Interviewer: A glutamate juts from this helical site, with a valine, an alanine and a leucine close by. What protein does it belong to?

Designer: A histidine kinase dimerization/phospho-acceptor domain-containing protein from an unclassified Nocardioides, possibly just one domain of it. All structures and outcomes here come from computer predictions of the interface, not from measurements.

Interviewer: The target sequence is: MVPAAAGSSDTTQTKILDLAAGLNHHLRTPLTILVAHSELLTTHAETLPTGQRATVHALDQAVQHLNDAVGRVCDLLREVQVRAHH

The starting design, a 92-residue minibinder, is: MFEEVKKILVRLLRYVADGPENGEPFNARPEYREALEEIKELVPYINSPEEVKRLAREISEETGIDEKDVLLIVLAIFAINGKMKLYNEVMQ

Here is the predicted structure of the unmutated complex.
């Protein structure tokens, strides 16, 4: 839970913090499922035909890129909030 | 063994749910890898679909994460550690 004490009475600032928290809650679980299954497929990749091995590695890269992008969006939203208070 | 596996997985999933404070992907964090290493030696002691389903239910109760989502994560971790047959039995 995001502490309410970190927010001011500014409605825009509160909305930004709520958005960041919502992204974290709504996306973290499906990302975890994707990461775990990508790791499962990667662990068994050498038992697959060569073309399927390449597909598994491309999927793993895509999962990593998505995970990075979500983290960056959450960071940007938090940075906007910090700047608004200086 | 059941309780120890549960404790490790609850810690992992709470870490995942809380998220990194600095925007780093959760699976790049050492805490994620440490939990996977800790559970590796305990996976052989969980062998039945009923145990895994109970584990997922109890972890869901402690973390607030949807039980079906927990089950998918737990099954994948177990399958990575040699329990692919268990994965298939539960998912059928």
């Amino acid at each position: 839970m995001v502490p309410a004490a970190a927010g001011s009475s500014d409605t825009t600032q509160t909305k930004i913090l709520d958005l960041a928290a919502g992204l974290n809650h709504h996306l973290r679980t499906p990302l975890t499922i994707l990461v775990a299954h990508s790791e499962l497929l990667t662990t068994h990749a050498e038992t697959l035909p060569t073309g399927q091995r390449a597909t598994v590695h491309a999927l793993d890269q895509a999962v990593q890129h998505l995970n990075d992008a979500v983290g960056r969006v959450c960071d940007l939203l938090r940075e906007v909030q910090v700047r608004a208070h200086h | 063994m059941f309780e120890e596996v549960k404790k490790i997985l609850v810690r992992l999933l709470r870490y995942v749910a809380d998220g990194p404070e600095n925007g780093e992907p959760f699976n790049a964090r050492p805490e994620y890898r440490e939990a996977l290493e800790e559970i590796k030696e305990l996976v052989p002691y969980i062998n039945s679909p009923e145990e895994v389903k109970r584990l997922a239910r109890e972890i869901s109760e402690e973390t607030g994460i949807d039980e079906k989502d927990v089950l998918l994560i737990v099954l994948a971790i177990f399958a990575i550690n040699g329990k692919m047959k268990l994965y298939n039995e539960v998912m059928q």

How do they meet?

Designer: The binder's first helix and following loop lie against target Arg28, Leu31, Thr32 and Val35. Its fourth and fifth helices cover target Ile33, Ala36, His37 and Leu40, and binder Arg33 forms a salt bridge with that glutamate, Glu39. Each round changes the best binder so far, which we call the reference.

Interviewer: The first round pairs Leu13Ser with Phe26Tyr. What happens?

Designer: The pair is predicted to be damaging. Binder Leu13, in helix 1, only grazes target Thr32, while Phe26, in the loop, rests on target Leu31, Thr32, Val35 and Asn67. The variant has no reliable placement. Both changes add polarity, which may disturb the packing, but their effects cannot be separated.

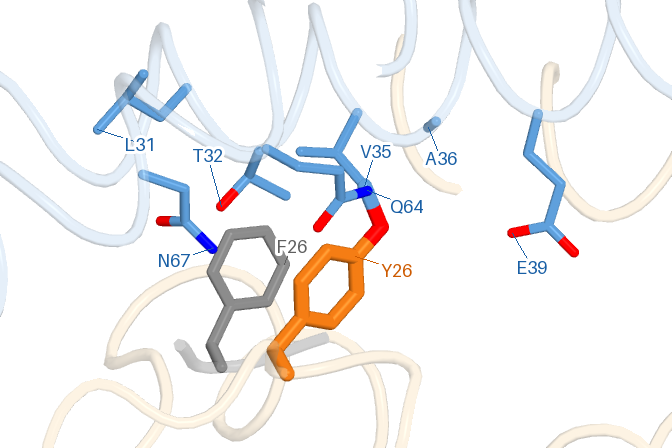
Phe26Tyr near target Leu31, Thr32, Val35 and Asn67, with the old side chain gray, the new one orange and target residues blue. The close-ups each come from a single predicted structure, whose polar contacts are dashed; the text counts only contacts that most of the models share.

Interviewer: What about Asp18Glu with Asp69Lys?

Designer: These are predicted to be damaging too. Binder Asp18 hardly reaches target Asn24, whereas Asp69, in helix 4, lies against target Thr29 and Ile33. Lysine reverses the charge and adds length there, a possible reason why no dependable pose emerges.

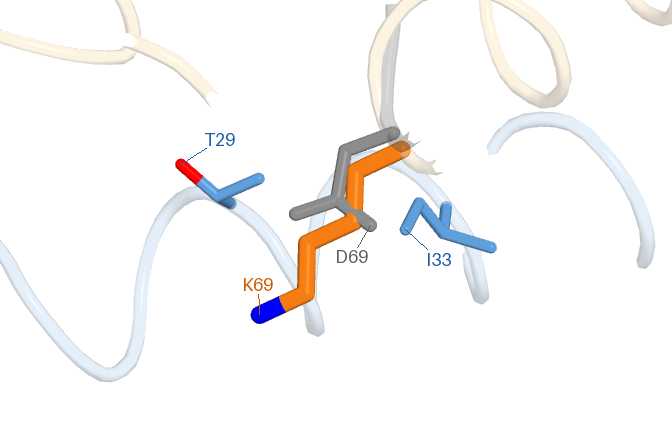
Asp69Lys beside target Thr29 and Ile33.

Interviewer: And Phe26Asp with Tyr87Leu?

Designer: Again the prediction is damaging. Aspartate puts a charge where the binder's ring meets a largely nonpolar patch. Leucine, in helix 5, cannot make the hydrogen bond that binder Tyr87 forms with target His37. Either could explain the uncertain docking, and the starting design remains the reference.

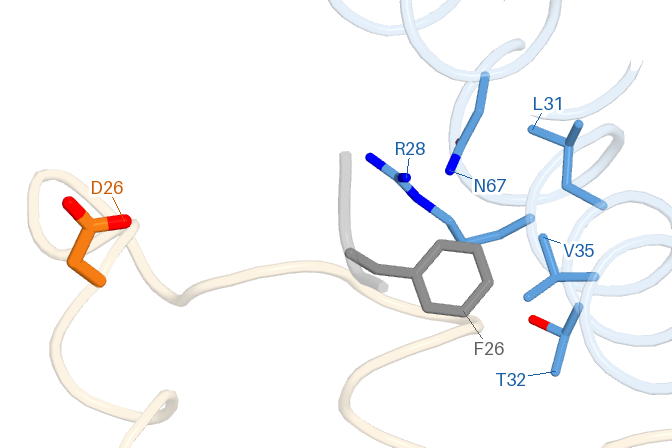
Phe26Asp laid onto the earlier pose, near target Leu31, Thr32, Val35 and Asn67.

Interviewer: Next come Ala17Arg and Ala28Ile. How do they fare?

Designer: They are predicted to be strongly advantageous, and both carry forward. Binder Ala28, in helix 2, has no steady contact, but isoleucine covers target Leu31, Thr32 and Val35, and a backbone hydrogen bond links it to target Asn67. A branched hydrocarbon plausibly suits that patch. At binder position 17, the backbone hydrogen bond moves from target Asn24 to Arg28.

The whole pose shifts as well. Binder Arg29 gains salt bridges to target Glu39 and Asp60, and binder Val16 gains a backbone bond to target Arg28. Binder Phe26 leaves target Thr32 and Val35, and binder Gly23 loses its bond to target Asp75. The credit belongs to the two changes jointly.

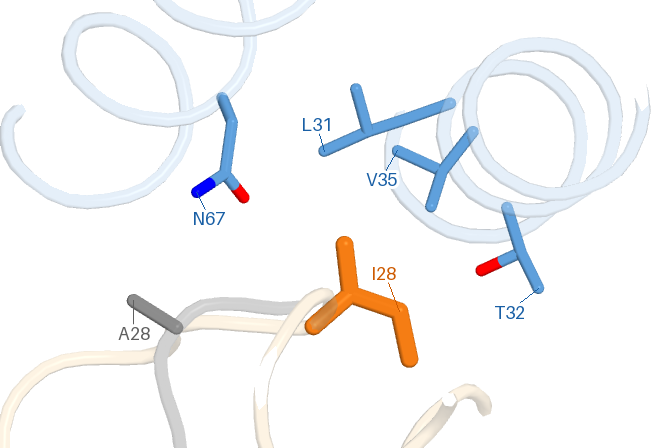
Ala28Ile, with the old binder laid onto the new pose, beside target Leu31, Thr32, Val35 and Asn67.

Interviewer: What do Asp18Asn, Asn27Asp, Tyr32Phe and Leu36Ala do?

Designer: The set is predicted to be advantageous, and it becomes the reference. Binder position 18 still just brushes target Arg28, position 27 keeps its hydrogen bond to target Asn67, and position 36 has no steady contact either way. Without its hydroxyl, the binder's ring at 32 stays on target Ala36 and Glu39 but leaves Val35.

Elsewhere, binder Arg17 now packs against target His25 and hydrogen-bonds to it, and the backbone of binder Glu24 bonds to target Arg78, though binder Ile80 loses target Thr43. The added bonds may explain the gain, but no single change can claim it.

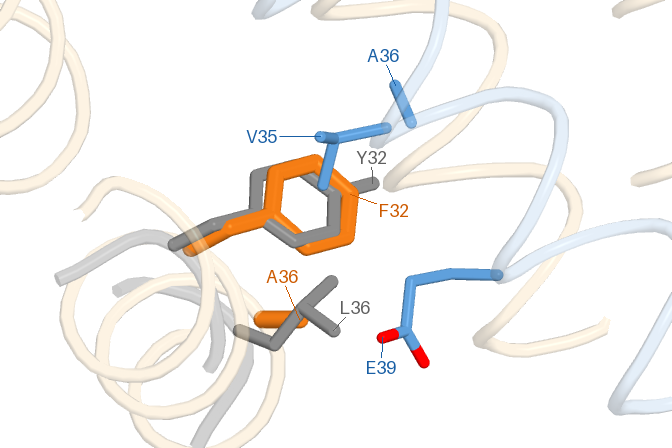
Tyr32Phe and Leu36Ala, with target Val35, Ala36 and Glu39.

Interviewer: Suppose we take Asp27Asn, Ile28Ala, Phe32Tyr and Lys83Gln?

Designer: That is predicted to be severely damaging, with no convincing pose. Three of these restore starting residues, and loop residue Lys83 has no steady target contact. Shrinking binder Ile28 removes the bulk covering target Leu31, Thr32 and Val35, a reasonable but unproven cause.

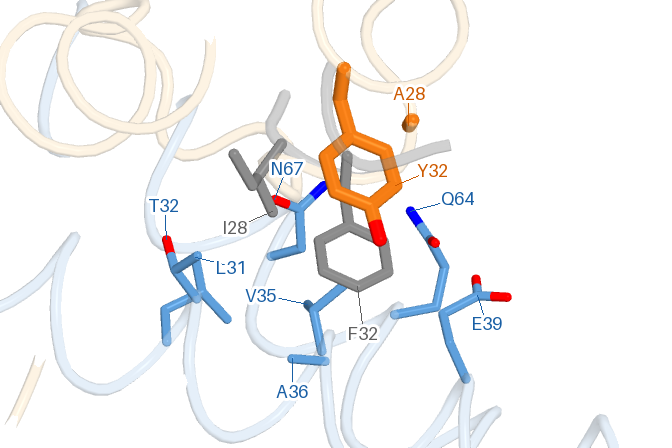
Ile28Ala and Phe32Tyr laid onto the earlier pose, near target Leu31, Thr32, Val35, Ala36 and Glu39.

Interviewer: How about Gly19Asp and Glu41Asp?

Designer: A strongly damaging effect is predicted, and the placement becomes uncertain. Contacts explain little: binder Gly19 scarcely meets target Arg28, and binder Glu41 has no steady partner. The loop may need glycine's flexibility, or helix 2 may suffer from aspartate, a poorer helix former.

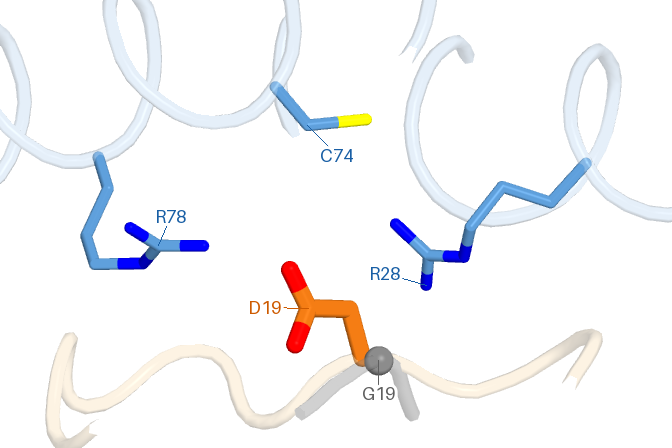
Gly19Asp laid onto the earlier pose, near target Arg28, Cys74 and Arg78.

Interviewer: Where do Ile65Val and Ala79Leu lead?

Designer: To a result predicted to be highly damaging. Binder position 65 remains at the fringe of target Thr29, and position 79, in helix 4, still touches target Leu40. However, binder Met84 loses target Leu40, and binder Tyr87 loses both its packing and its hydrogen bond with target His37. The larger leucine may crowd helix 5 away.

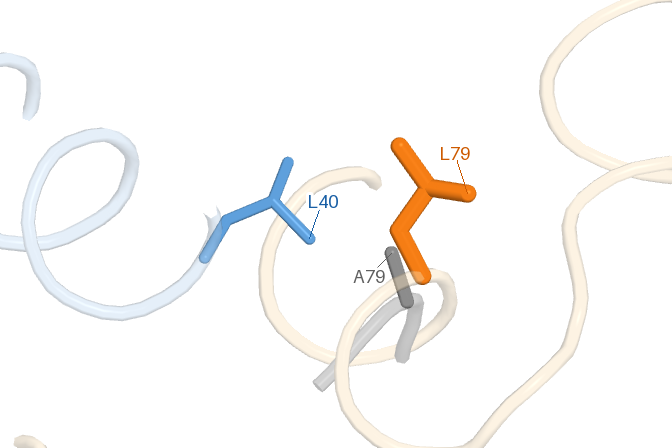
Ala79Leu against target Leu40.

Interviewer: What follows from Asp27Glu with Phe32Lys?

Designer: The model finds them very damaging and cannot settle on a pose. Glutamate lengthens the binder side chain that bonds to target Asn67. Lysine might seem a good partner for target Glu39, but it sacrifices the ring lying across that residue and target Ala36. Either change may spoil the fit.

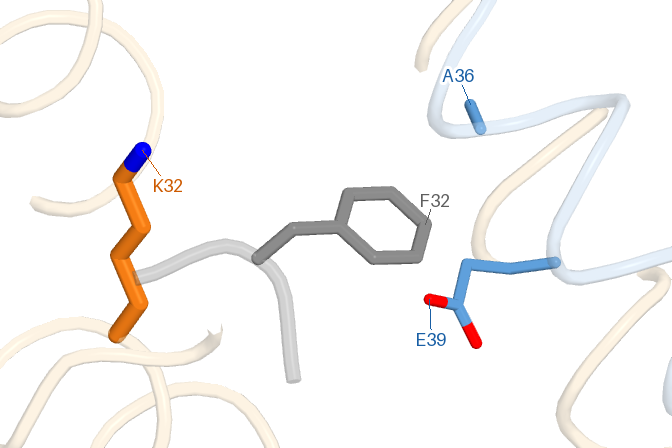
Phe32Lys laid onto the earlier pose, beside target Ala36 and Glu39.

Interviewer: And Arg29Lys with Ala79Gln?

Designer: This pairing is predicted to be heavily damaging, leaving the docking unresolved. Binder Arg29 bridges target Glu39 and Asp60 and hydrogen-bonds to Gln64. Lysine keeps the charge but lacks the broad guanidinium group that can serve several partners. Glutamine also brings polar bulk against target Leu40, so the blame may be shared.

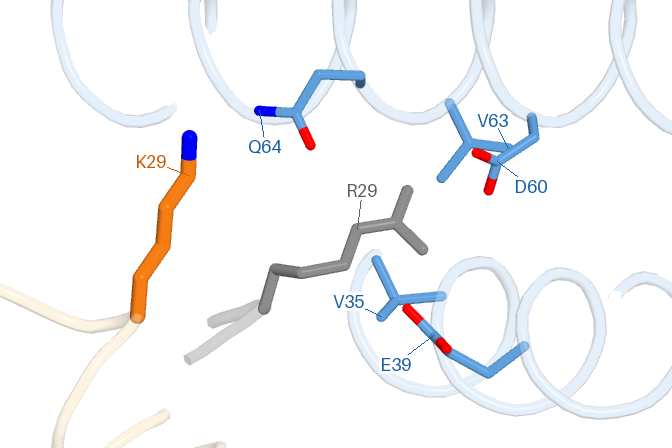
Arg29Lys laid onto the earlier pose, near target Glu39, Asp60 and Gln64.

Interviewer: What is the outlook for Phe26Trp and Ile73Gln?

Designer: They are expected to be sharply damaging. Tryptophan retains target Arg28 and Leu31 and adds Val70, while glutamine, in helix 4, still meets target Thr32 and Ile33. Yet binder Val16 loses target Thr29, binder Gly23 loses its backbone bond to target Arg78, and binder Pro25 leaves target Gly71. The bigger ring may displace the loop, and glutamine is probably a poorer match for target Ile33.

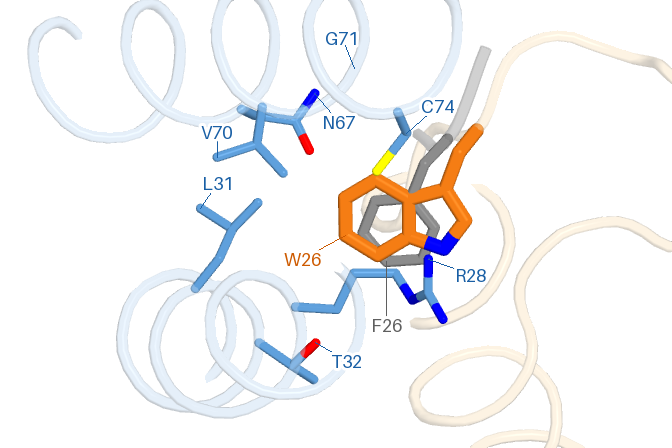
Phe26Trp near target Arg28, Leu31 and Val70.

Interviewer: Now consider Arg17Gln, Pro20Glu, Arg29His and Phe32Leu.

Designer: Together they are predicted to be severely damaging, and no trustworthy pose results. The binder gives up the arginine on target His25, the arginine between target Glu39 and Asp60, and the ring over target Ala36. Its Pro20 only skims target Arg78 but may stiffen the loop. Too much changes to single out a cause.

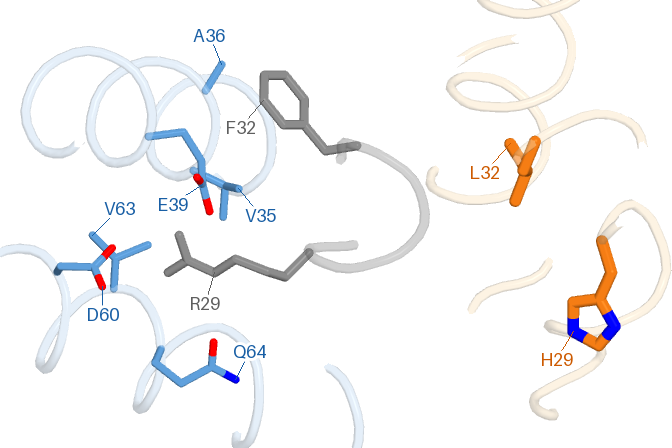
Arg29His and Phe32Leu laid onto the earlier pose, near target Ala36, Glu39, Asp60 and Gln64.

Interviewer: How do Arg29Tyr and Leu72Phe compare with the reference?

Designer: The prediction is strongly damaging, despite new contacts. Tyrosine lies on target Val35, Val63, Gln64 and Asn67 and bonds to the Gln64 backbone. Phenylalanine, in helix 4, adds target Ala36 to Ile33 and His37. Binder Asn18 and Met84 also gain contacts, with target Arg28 and His44 respectively. But both salt bridges from position 29 disappear, and the binder's loop releases target Arg78 and Gly71. Extra packing apparently cannot repay those losses.

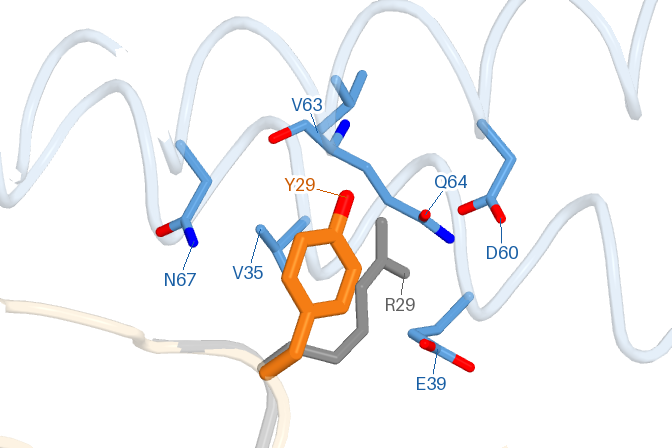
Arg29Tyr among target Val35, Glu39, Asp60, Val63, Gln64 and Asn67.

Interviewer: What of Pro25Asn, Ile28Ser, Arg29Leu and Asp69Thr?

Designer: These come out as very damaging in the model, with no clear placement. They alter the binder residues on target Gly71 and on target Thr29 and Ile33, put a small polar group on the Leu31 patch, and remove the charge facing target Glu39 and Asp60. Any of these could contribute.

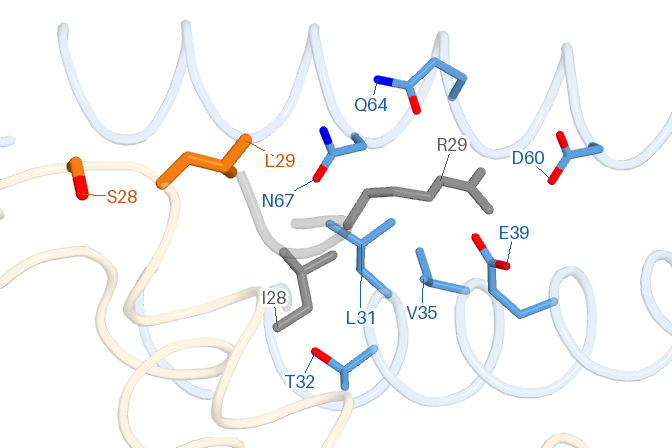
Arg29Leu and Ile28Ser laid onto the earlier pose, near target Leu31, Thr32, Val35, Glu39 and Asp60.

Interviewer: And if Arg29Lys is combined with Phe32Ile?

Designer: It is predicted to be highly damaging, again without a reliable pose. Isoleucine keeps binder position 32 nonpolar but offers no flat ring to target Ala36 and Glu39. Both lysine variants at 29 fare badly, suggesting that charge alone is insufficient, although each carries a second change.

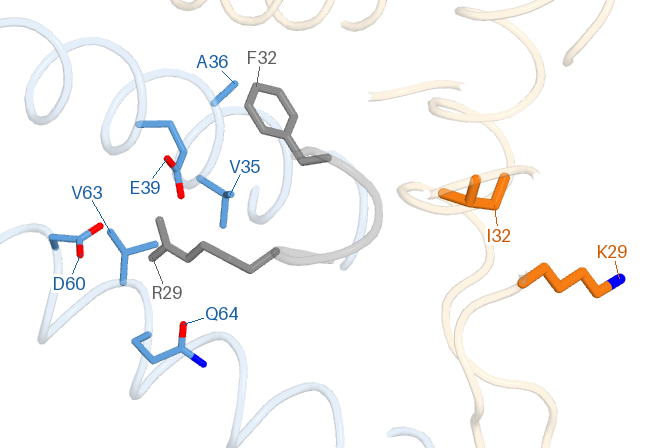
Arg29Lys and Phe32Ile laid onto the earlier pose, near target Ala36, Glu39, Asp60 and Gln64.

Interviewer: What happens with Gly23Glu, Glu24Pro, Asp27Asn and Asp69Gln?

Designer: A heavily damaging outcome is predicted, and the docking is uncertain. Binder Gly23 and Glu24 hold target Arg78 through their backbones, so removing glycine and adding proline could distort that grip. The other changes neutralize the binder aspartates at target Asn67 and beside target Thr29 and Ile33.

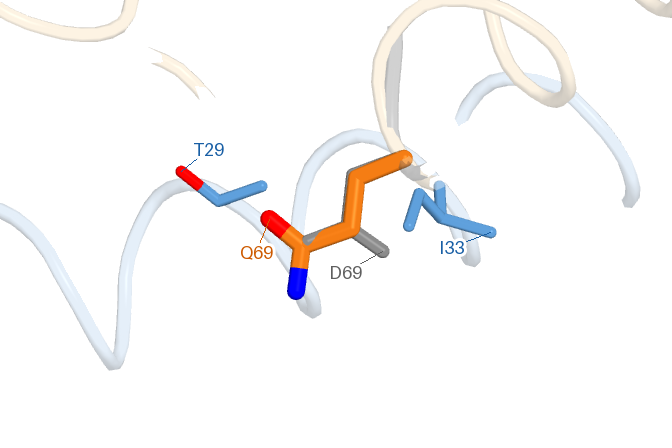
Asp69Gln laid onto the earlier pose, beside target Thr29 and Ile33.

Interviewer: And Arg17His, Asp27Ser, Arg29Leu and Arg33His?

Designer: This group is predicted to be strongly damaging. Binder His17 makes a backbone bond to target Asn24 in place of the links to His25 and Arg28, while serine preserves the bond to target Asn67. Binder Leu29 touches target Val35, Gln64 and Asn67, and binder His33 touches target Glu39, but neither forms a salt bridge. Some packing appears elsewhere, while binder Val16 and Gly23 lose their backbone bonds and Pro25 leaves target Gly71. The lost polar links probably outweigh the gains.

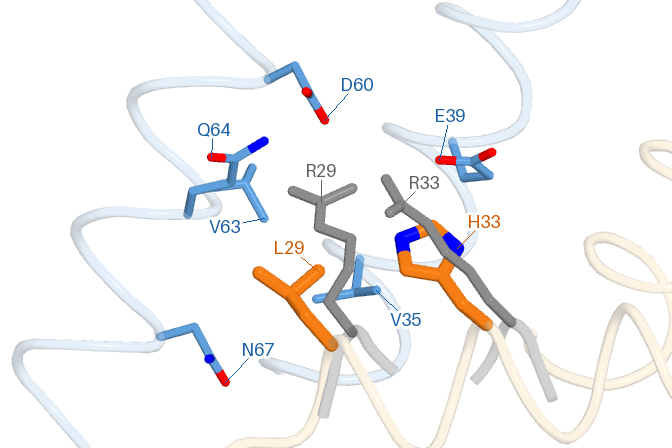
Arg29Leu and Arg33His near target Val35, Glu39, Asp60, Gln64 and Asn67.

Interviewer: Which design is best overall?

Designer: The reference from round five, carrying Ala17Arg, Asp18Asn, Asn27Asp, Ala28Ile, Tyr32Phe and Leu36Ala. It is predicted to be far better than the start, with a confidently modelled interface.

Its sequence is: MFEEVKKILVRLLRYVRNGPENGEPFDIRPEFREAAEEIKELVPYINSPEEVKRLAREISEETGIDEKDVLLIVLAIFAINGKMKLYNEVMQ

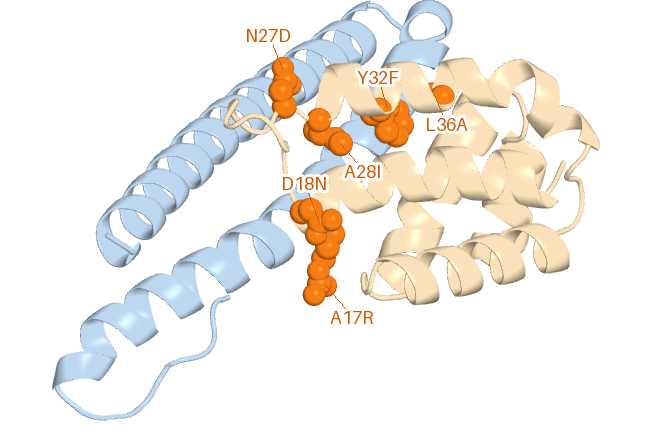
The final complex, with the target pale blue, the binder pale orange and side chains that differ from the start as orange spheres.

Interviewer: So what does this target want from a binder?

Designer: The predictions favor a nonpolar center with polar anchors around it, though the changes come in groups and individual roles are inferred. On the binder, that means a branched hydrophobic residue at 28 for target Leu31, Thr32 and Val35, with phenylalanines at 26 and 32. Arginine is favored at 29 for target Glu39 and Asp60, at 33 for Glu39, and at 17 for His25, along with a hydrogen-bonding residue at 27 for Asn67.

Further along the binder, they favor Asp69, Leu72 and Ile73 around target Ile33, a small residue at 79 against target Leu40, and Tyr87 on target His37. They argue against trading salt bridges for packing, enlarging positions 26 or 79, and disturbing the loop glycines and prolines near target Arg78 and Gly71.